Designing a minibinder for a Lactobacillaceae minor capsid protein

The binder covers a surface of strands and loops on its target, a minor capsid protein from Lactobacillaceae. One part of this surface presents aromatic rings among glutamine and asparagine side chains, and another is rich in aspartate and glutamate. All structures and binding outcomes described here are computed, and none is measured.

Target sequence, possibly one domain of the protein: MDLDVQLCNFIRGLGGDAANCGLGFVPANGQLSLQMDPGSKATQTYFNGNQDMAMNFELSLNSDSYKTARDTLNPIADALTNLEELNSADGSFDFDHIEIAGMPFNQLIDNIGNVYWITNFIAYVTKNN

Starting binder sequence: NNNLEKESKELLEEATSKMLKLAKAAKDMEPEGISEALKIGKAIAKAYLMHPGLSPENADIISEKLRDFKEFMLKVKAEKLAAQ

Predicted complex (target, then binder):
Amino acid sequence: MDLDVQLCNFIRGLGGDAANCGLGFVPANGQLSLQMDPGSKATQTYFNGNQDMAMNFELSLNSDSYKTARDTLNPIADALTNLEELNSADGSFDFDHIEIAGMPFNQLIDNIGNVYWITNFIAYVTKNN
Amino acid sequence: NNNLEKESKELLEEATSKMLKLAKAAKDMEPEGISEALKIGKAIAKAYLMHPGLSPENADIISEKLRDFKEFMLKVKAEKLAAQ
């Protein structure tokens, strides 16, 4: 399922600070990284075998600046919540909508002192089986 | 089994008719109204897809009809926004 690739391409297409978005975690200053979290689950299975899925994602920004995090992550979160369609390249999913969980970001500091700003969101899709 | 096939076909026809009614009304909607109709059409399709009388084959057809409905509605919305 190419959902993560299509989401990353959408975010990069927003331009500006979003344009460097990469798929997978990269611990580099100024890097924006999109990751699919474990624990995605089926919320409904249909009689044709298709499944509604709640797919958990994490968007992280490596920066020691709260202002940079706010000015980068908030516009991306707004664009994600307004996204009405996202096309799969291989027909493996149909897109429904995105929800941002709670406040759009929190701070994380790793074991060597790098600062990350994290936005968690859920992509609701139908997996075509 | 003749009754099961008839029920499934009626469910497909009802789902299709409801989505088509929304699509026919789209030209008279504002862009925000089209977005609301999209949500309604998705909810309609999901309700029919959950129905135990629906055959797997007709569930696939409803899913295809929903894709066509979304594509059409978003095309109409884009055209109206471009005309502003």

The binder meets the target through helices 2 and 3 and the loop between them. Each design mutates the incumbent, the best binder so far, which at first is the starting sequence. Mutations always refer to the binder.

1. Problem: How would binding shift if the binder took on K46→F and K70→V? Solution: It is predicted to weaken sharply, so both mutations are dropped. In the incumbent, K46 on helix 2 forms a salt bridge with target D52, while K70 on helix 3 pairs with target E85 and hydrogen-bonds to the backbone of target F95. The mutant has no reliable bound position. Uncharged, hydrophobic side chains probably suit these acidic sites poorly, though either mutation could be responsible.

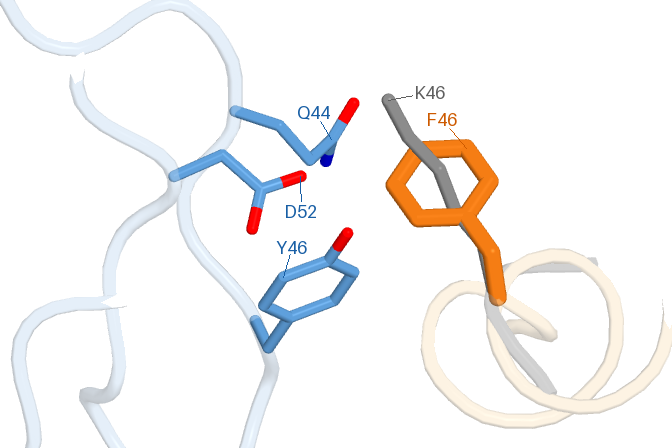
K46→F is overlaid on the incumbent's pose near target Q44, Y46 and D52, with the old side chain gray, the new one orange and target residues blue. These views use one predicted model apiece and draw its polar contacts as dashes; only those that persist from model to model count as bonds in the text.

2. Problem: Is this binder improved by L49→N and K70→F? Solution: It appears not; predicted binding is far worse, and the incumbent stays. Binder L49 on helix 2 rests against target Y46, a ring that polar asparagine would likely cover less well. Phenylalanine at binder position 70 cannot supply the charge that pairs with target E85. These explanations are inferences, since the mutant's placement is uncertain.

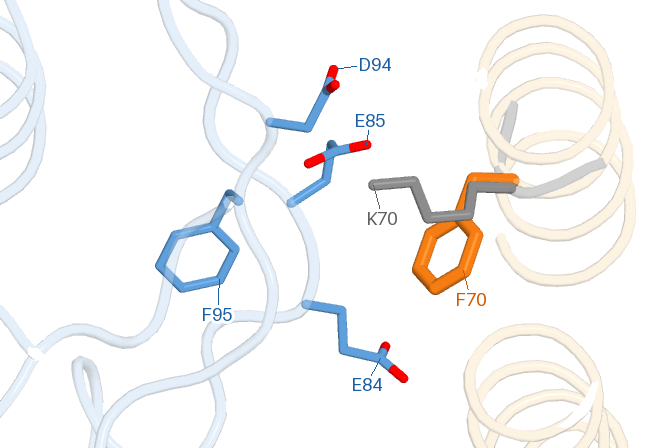
K70→F is overlaid on the incumbent's pose beside target E84, E85, D94 and F95.

3. Problem: If I introduce L49→R and H51→L, does binding go down? Solution: Yes, it drops steeply in the prediction, and neither mutation is kept. Binder H51, in the loop, only grazes target F47, whereas binder L49 lies against target Y46. No dependable complex emerges for the mutant. Losing that leucine is a plausible cause, but both of its replacements come with a second mutation.

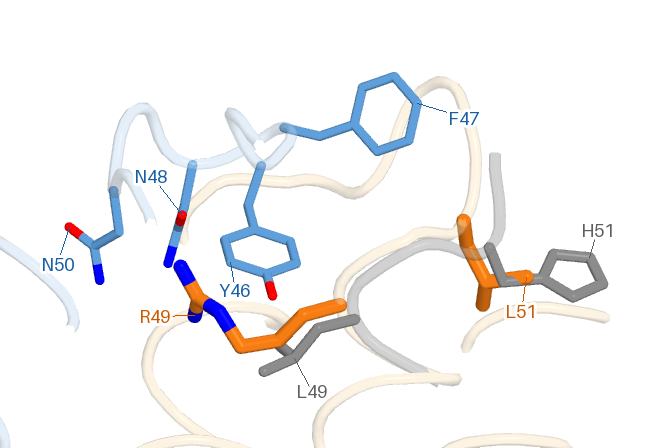
L49→R and H51→L are overlaid on the incumbent's pose near target Y46, F47, N48 and N50.

4. Problem: Do K6→E and D60→S make this a weaker binder? Solution: Yes, it is predicted to be weaker, so the incumbent stands. Binder position 6 on helix 1 has no lasting target contact with either side chain. Binder D60 on helix 3 hydrogen-bonds to target N48, which the shorter serine scarcely reaches. The lost bond may matter, but so may the charge reversal on helix 1.

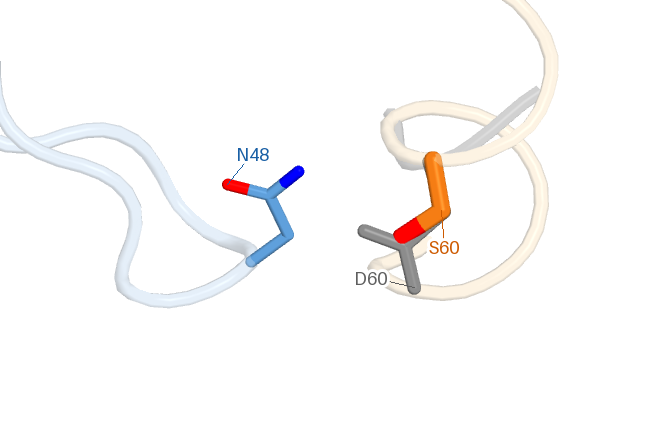
D60→S is shown beside target N48.

5. Problem: How would binding shift with H51→A and F72→S? Solution: It is predicted to strengthen greatly, and this design becomes the incumbent. Binder position 51 still only brushes target F47, and position 72 on helix 3 makes no steady contact before or after. The differences appear elsewhere: binder L54 replaces binder P52 against target F47, and binder L38 now meets target E84. The smaller side chains may let the loop and helices settle differently, though neither mutation can be credited alone.

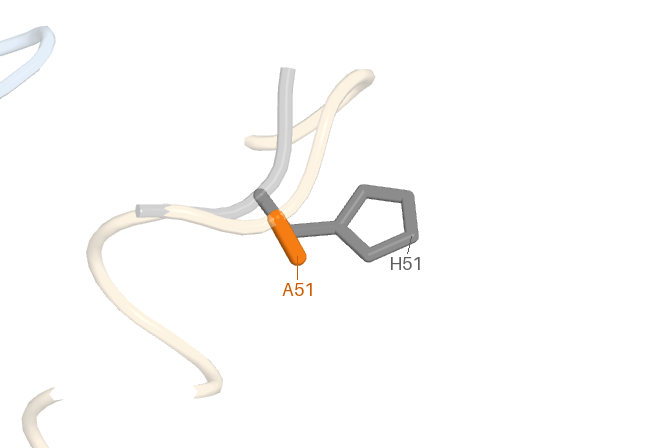
H51→A is shown with no target residue near enough to draw.

6. Problem: Is this binder improved by K77→E? Solution: It appears not; computed binding is much worse, and the lysine stays. Binder K77 on helix 3 forms a salt bridge with target E84, and the mutant cannot be placed with confidence. This single mutation turns an attractive pair into two negative charges, so repulsion probably compounds the loss of the bridge.

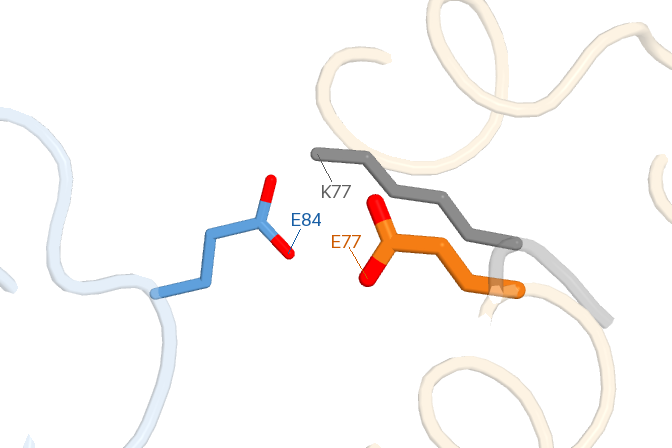
K77→E is shown beside target E84.

7. Problem: If I introduce S35→K and R67→Y, does binding go down? Solution: Yes, a large drop is predicted, and both are discarded. Binder S35 on helix 2 hydrogen-bonds to target E84, while binder R67 on helix 3 lies along target D94 and pairs with its charge. The mutant finds no convincing bound arrangement. Tyrosine cannot keep the salt bridge, and lysine may be too long for the serine's site, despite its complementary charge.

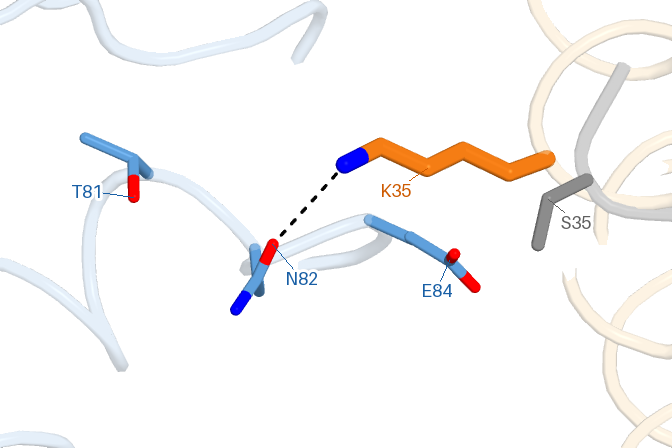
S35→K is shown with target T81, N82 and E84.

8. Problem: Do I44→V and E71→A make this a weaker binder? Solution: No, it is predicted to be a stronger one, and both mutations join the incumbent. Neither binder position, 44 on helix 2 or 71 on helix 3, holds a steady target contact before or after, so the contacts do not explain the gain. Removing a negative charge might help against an acidic surface, or the helices might fit together better.

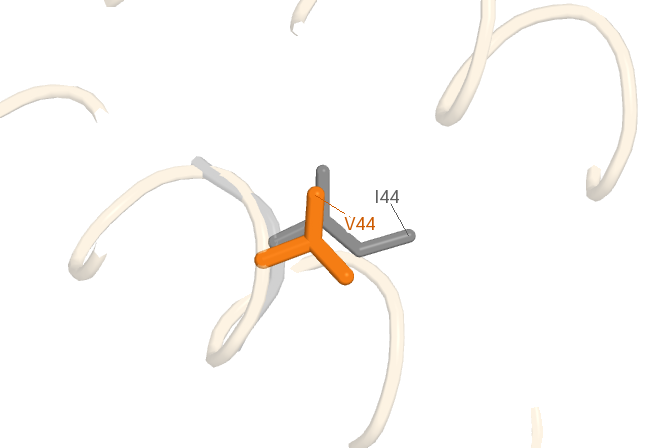
I44→V is shown with no target residue within drawing distance.

9. Problem: How would binding shift if the binder took on R67→N and L74→K? Solution: It is expected to weaken severely, leaving the incumbent in place. Asparagine lacks the charge with which binder R67 engages target D94. Binder L74 on helix 3 sits against target E84 and E85, where lysine might seem a natural partner, yet no trustworthy pose results. Acidic side chains also have nonpolar stems that leucine can cover, so either mutation could do harm.

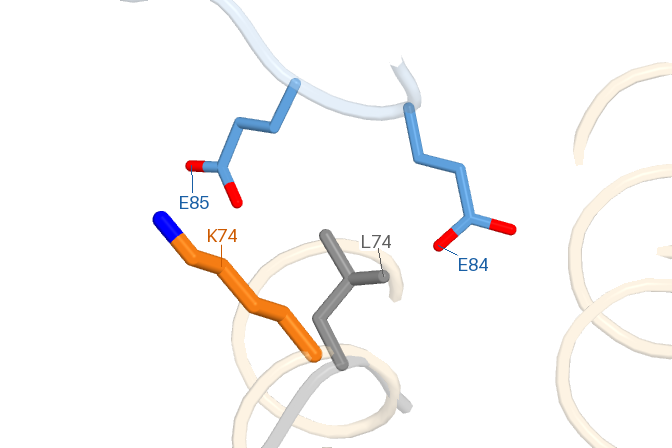
L74→K is shown beside target E84 and E85.

10. Problem: Is this binder improved by A59→S and R67→K? Solution: It appears not; modelled binding worsens greatly, and the pair is dropped. At binder position 59 on helix 3, serine keeps alanine's contact with target N48 and adds a hydrogen bond. Lysine preserves both the packing and the salt bridge with target D94. The contacts leave this loss unexplained, a reminder that conservative mutations can still be costly.

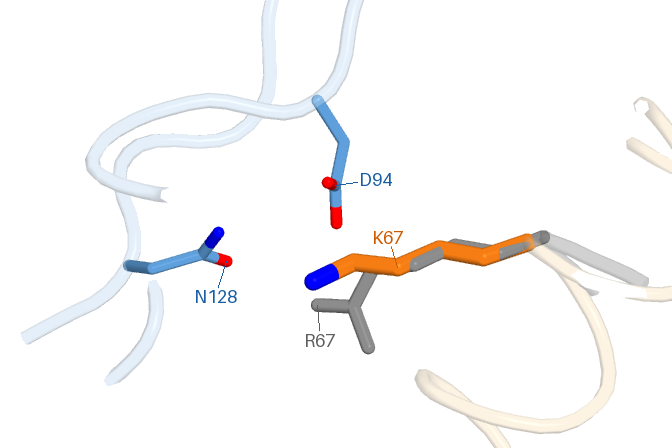
R67→K is shown with target D94 and N128.

11. Problem: If I introduce E36→D and M50→K, does binding go down? Solution: No, it holds about steady in the prediction, and the incumbent is retained. Both positions lie on helix 2, where binder residue 36 has no regular target contact in either form. At binder position 50, lysine leans on target Q44 and Y46 as methionine does, suggesting that its long carbon chain can serve the same purpose.

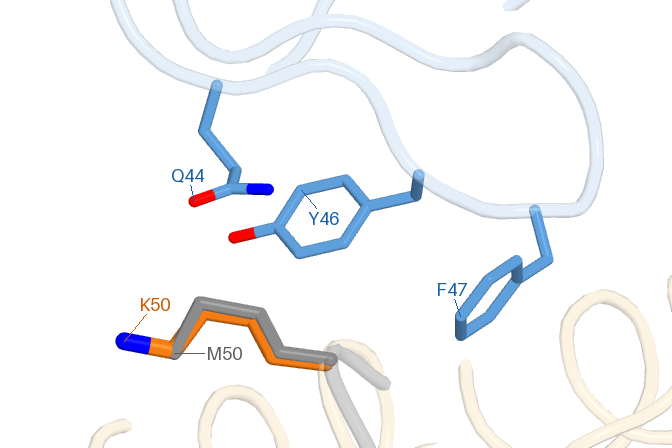
M50→K is shown with target Q44, Y46 and F47.

12. Problem: Does S63→F make this a weaker binder? Solution: No, predicted binding is stronger, and this design becomes the incumbent. Binder S63 on helix 3 hardly reaches target N48 and N50. Phenylalanine nestles against both, along with target Y46 and T126, and binder K46 now also rests on target Y46. The gain belongs to this lone mutation, probably because the ring fills space that serine leaves empty.

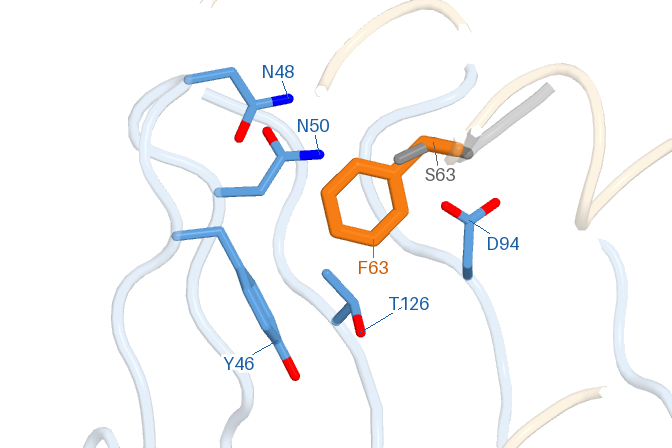
S63→F is shown among target Y46, N48, N50, D94 and T126.

13. Problem: How would binding shift with K46→R and A51→V? Solution: It is predicted to stay about the same, so neither is carried forward. Arginine keeps the salt bridge to target D52 and exchanges lysine's packing against target Y46 for a hydrogen bond. Valine in the loop, like alanine, only skims target F47. Either positive side chain seems acceptable at binder position 46.

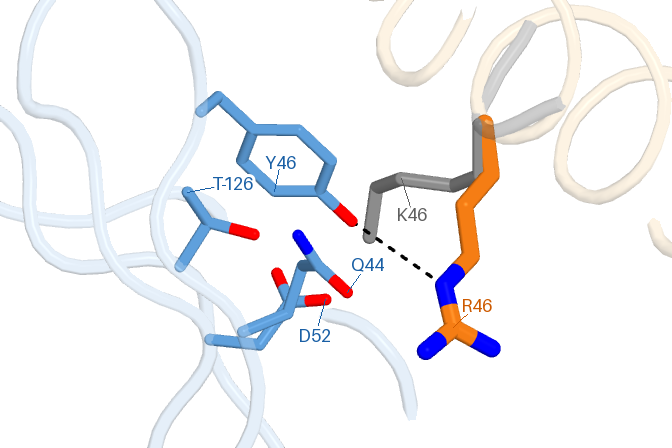
K46→R is shown with target Q44, Y46, D52 and T126.

14. Problem: Is this binder improved by K46→Q and L54→S? Solution: It appears not; predicted binding is far weaker, and the incumbent remains. Glutamine hydrogen-bonds to target Y46 but gives up the salt bridge with target D52. Serine in the loop still contacts target F47, though it offers less nonpolar surface than leucine. Farther away, binder S35 and K42 lose their hydrogen bonds to target E84 and the target D96 backbone, and binder K70 loses its bridge to target E85. Together the mutations may unsettle the whole interface.

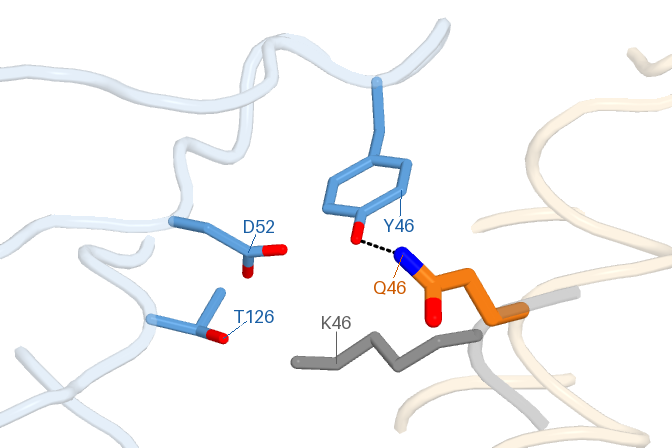
K46→Q is shown with target Y46, D52 and T126.

15. Problem: If I introduce A59→L and F63→Y, does binding go down? Solution: Yes, computed binding falls sharply, and both are rejected. Leucine extends beyond alanine's contact with target N48 to reach target Y46 and F47. Tyrosine keeps target N50 and T126 but loses target Y46 and N48. Binder K46 and M50 also stop resting on target Y46, and M50 leaves target Q44. The two enlarged side chains, a helical turn apart, may be crowding the same space.

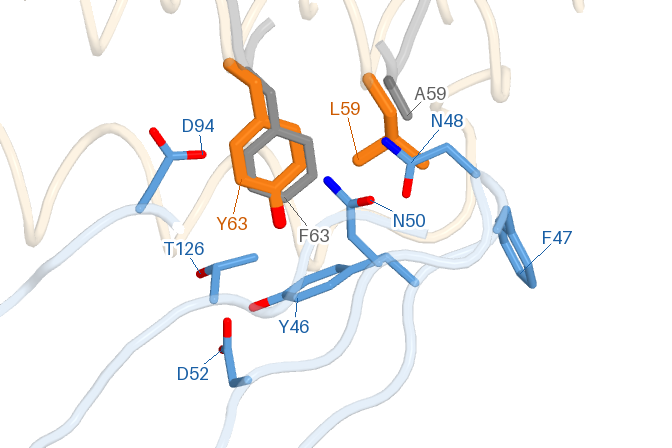
F63→Y and A59→L are shown with target Y46, F47, N48, N50, D52, D94 and T126.

16. Problem: Does D60→S alone make this a weaker binder? Solution: No, predicted binding is essentially unchanged, and the incumbent keeps its aspartate. Serine loses the packing against target N48 but retains a hydrogen bond to it. This casts some suspicion on K6→E in design 4, although the surrounding binder differs and the serine there makes no such bond.

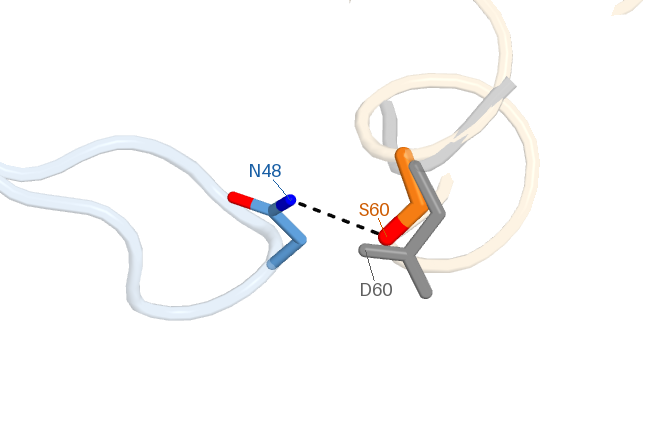
D60→S is shown next to target N48.

The best binder overall is design 12, which carries I44→V, H51→A, S63→F, E71→A and F72→S. Its interface is modelled with confidence, and it is predicted to bind far better than the start.

Final binder sequence: NNNLEKESKELLEEATSKMLKLAKAAKDMEPEGISEALKIGKAVAKAYLMAPGLSPENADIIFEKLRDFKASMLKVKAEKLAAQ

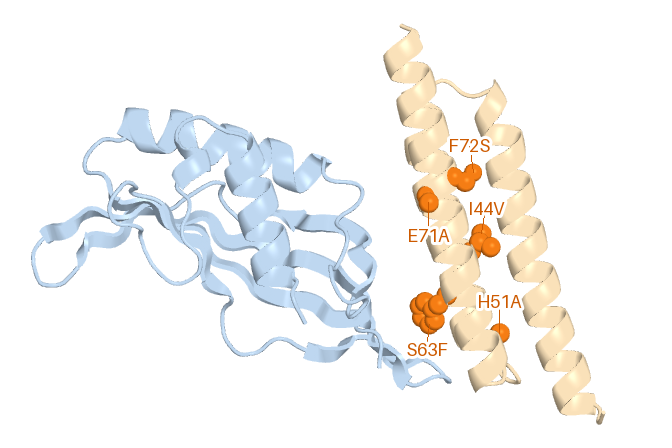
The final complex shows the target in pale blue and the binder in pale orange, with side chains that differ from the start as orange spheres.

Against the target's acidic residues, the predictions favor positive side chains: binder K42 for target D96, lysine or arginine at binder position 46 for target D52, binder R67 for target D94, binder K70 for target E85, and binder K77 for target E84. Of these, only K77 is tested alone, and K42 is never mutated. The best design also keeps the small, polar S35 and nonpolar L74 beside target E84.

Around target Y46, F47 and N48, the predictions favor snug nonpolar contact from binder L49, L54, P56, a small A59 and especially F63. Binder position 50 appears to accept methionine or lysine, and position 60 a hydrogen-bonding aspartate or serine. Smaller side chains at binder positions 51 and 72, and at 44 and 71, help as pairs despite little direct contact. The predictions argue against reversing or removing the interface's positive charges, making its leucines polar, enlarging positions 59 and 63 together, or combining A59→S with R67→K.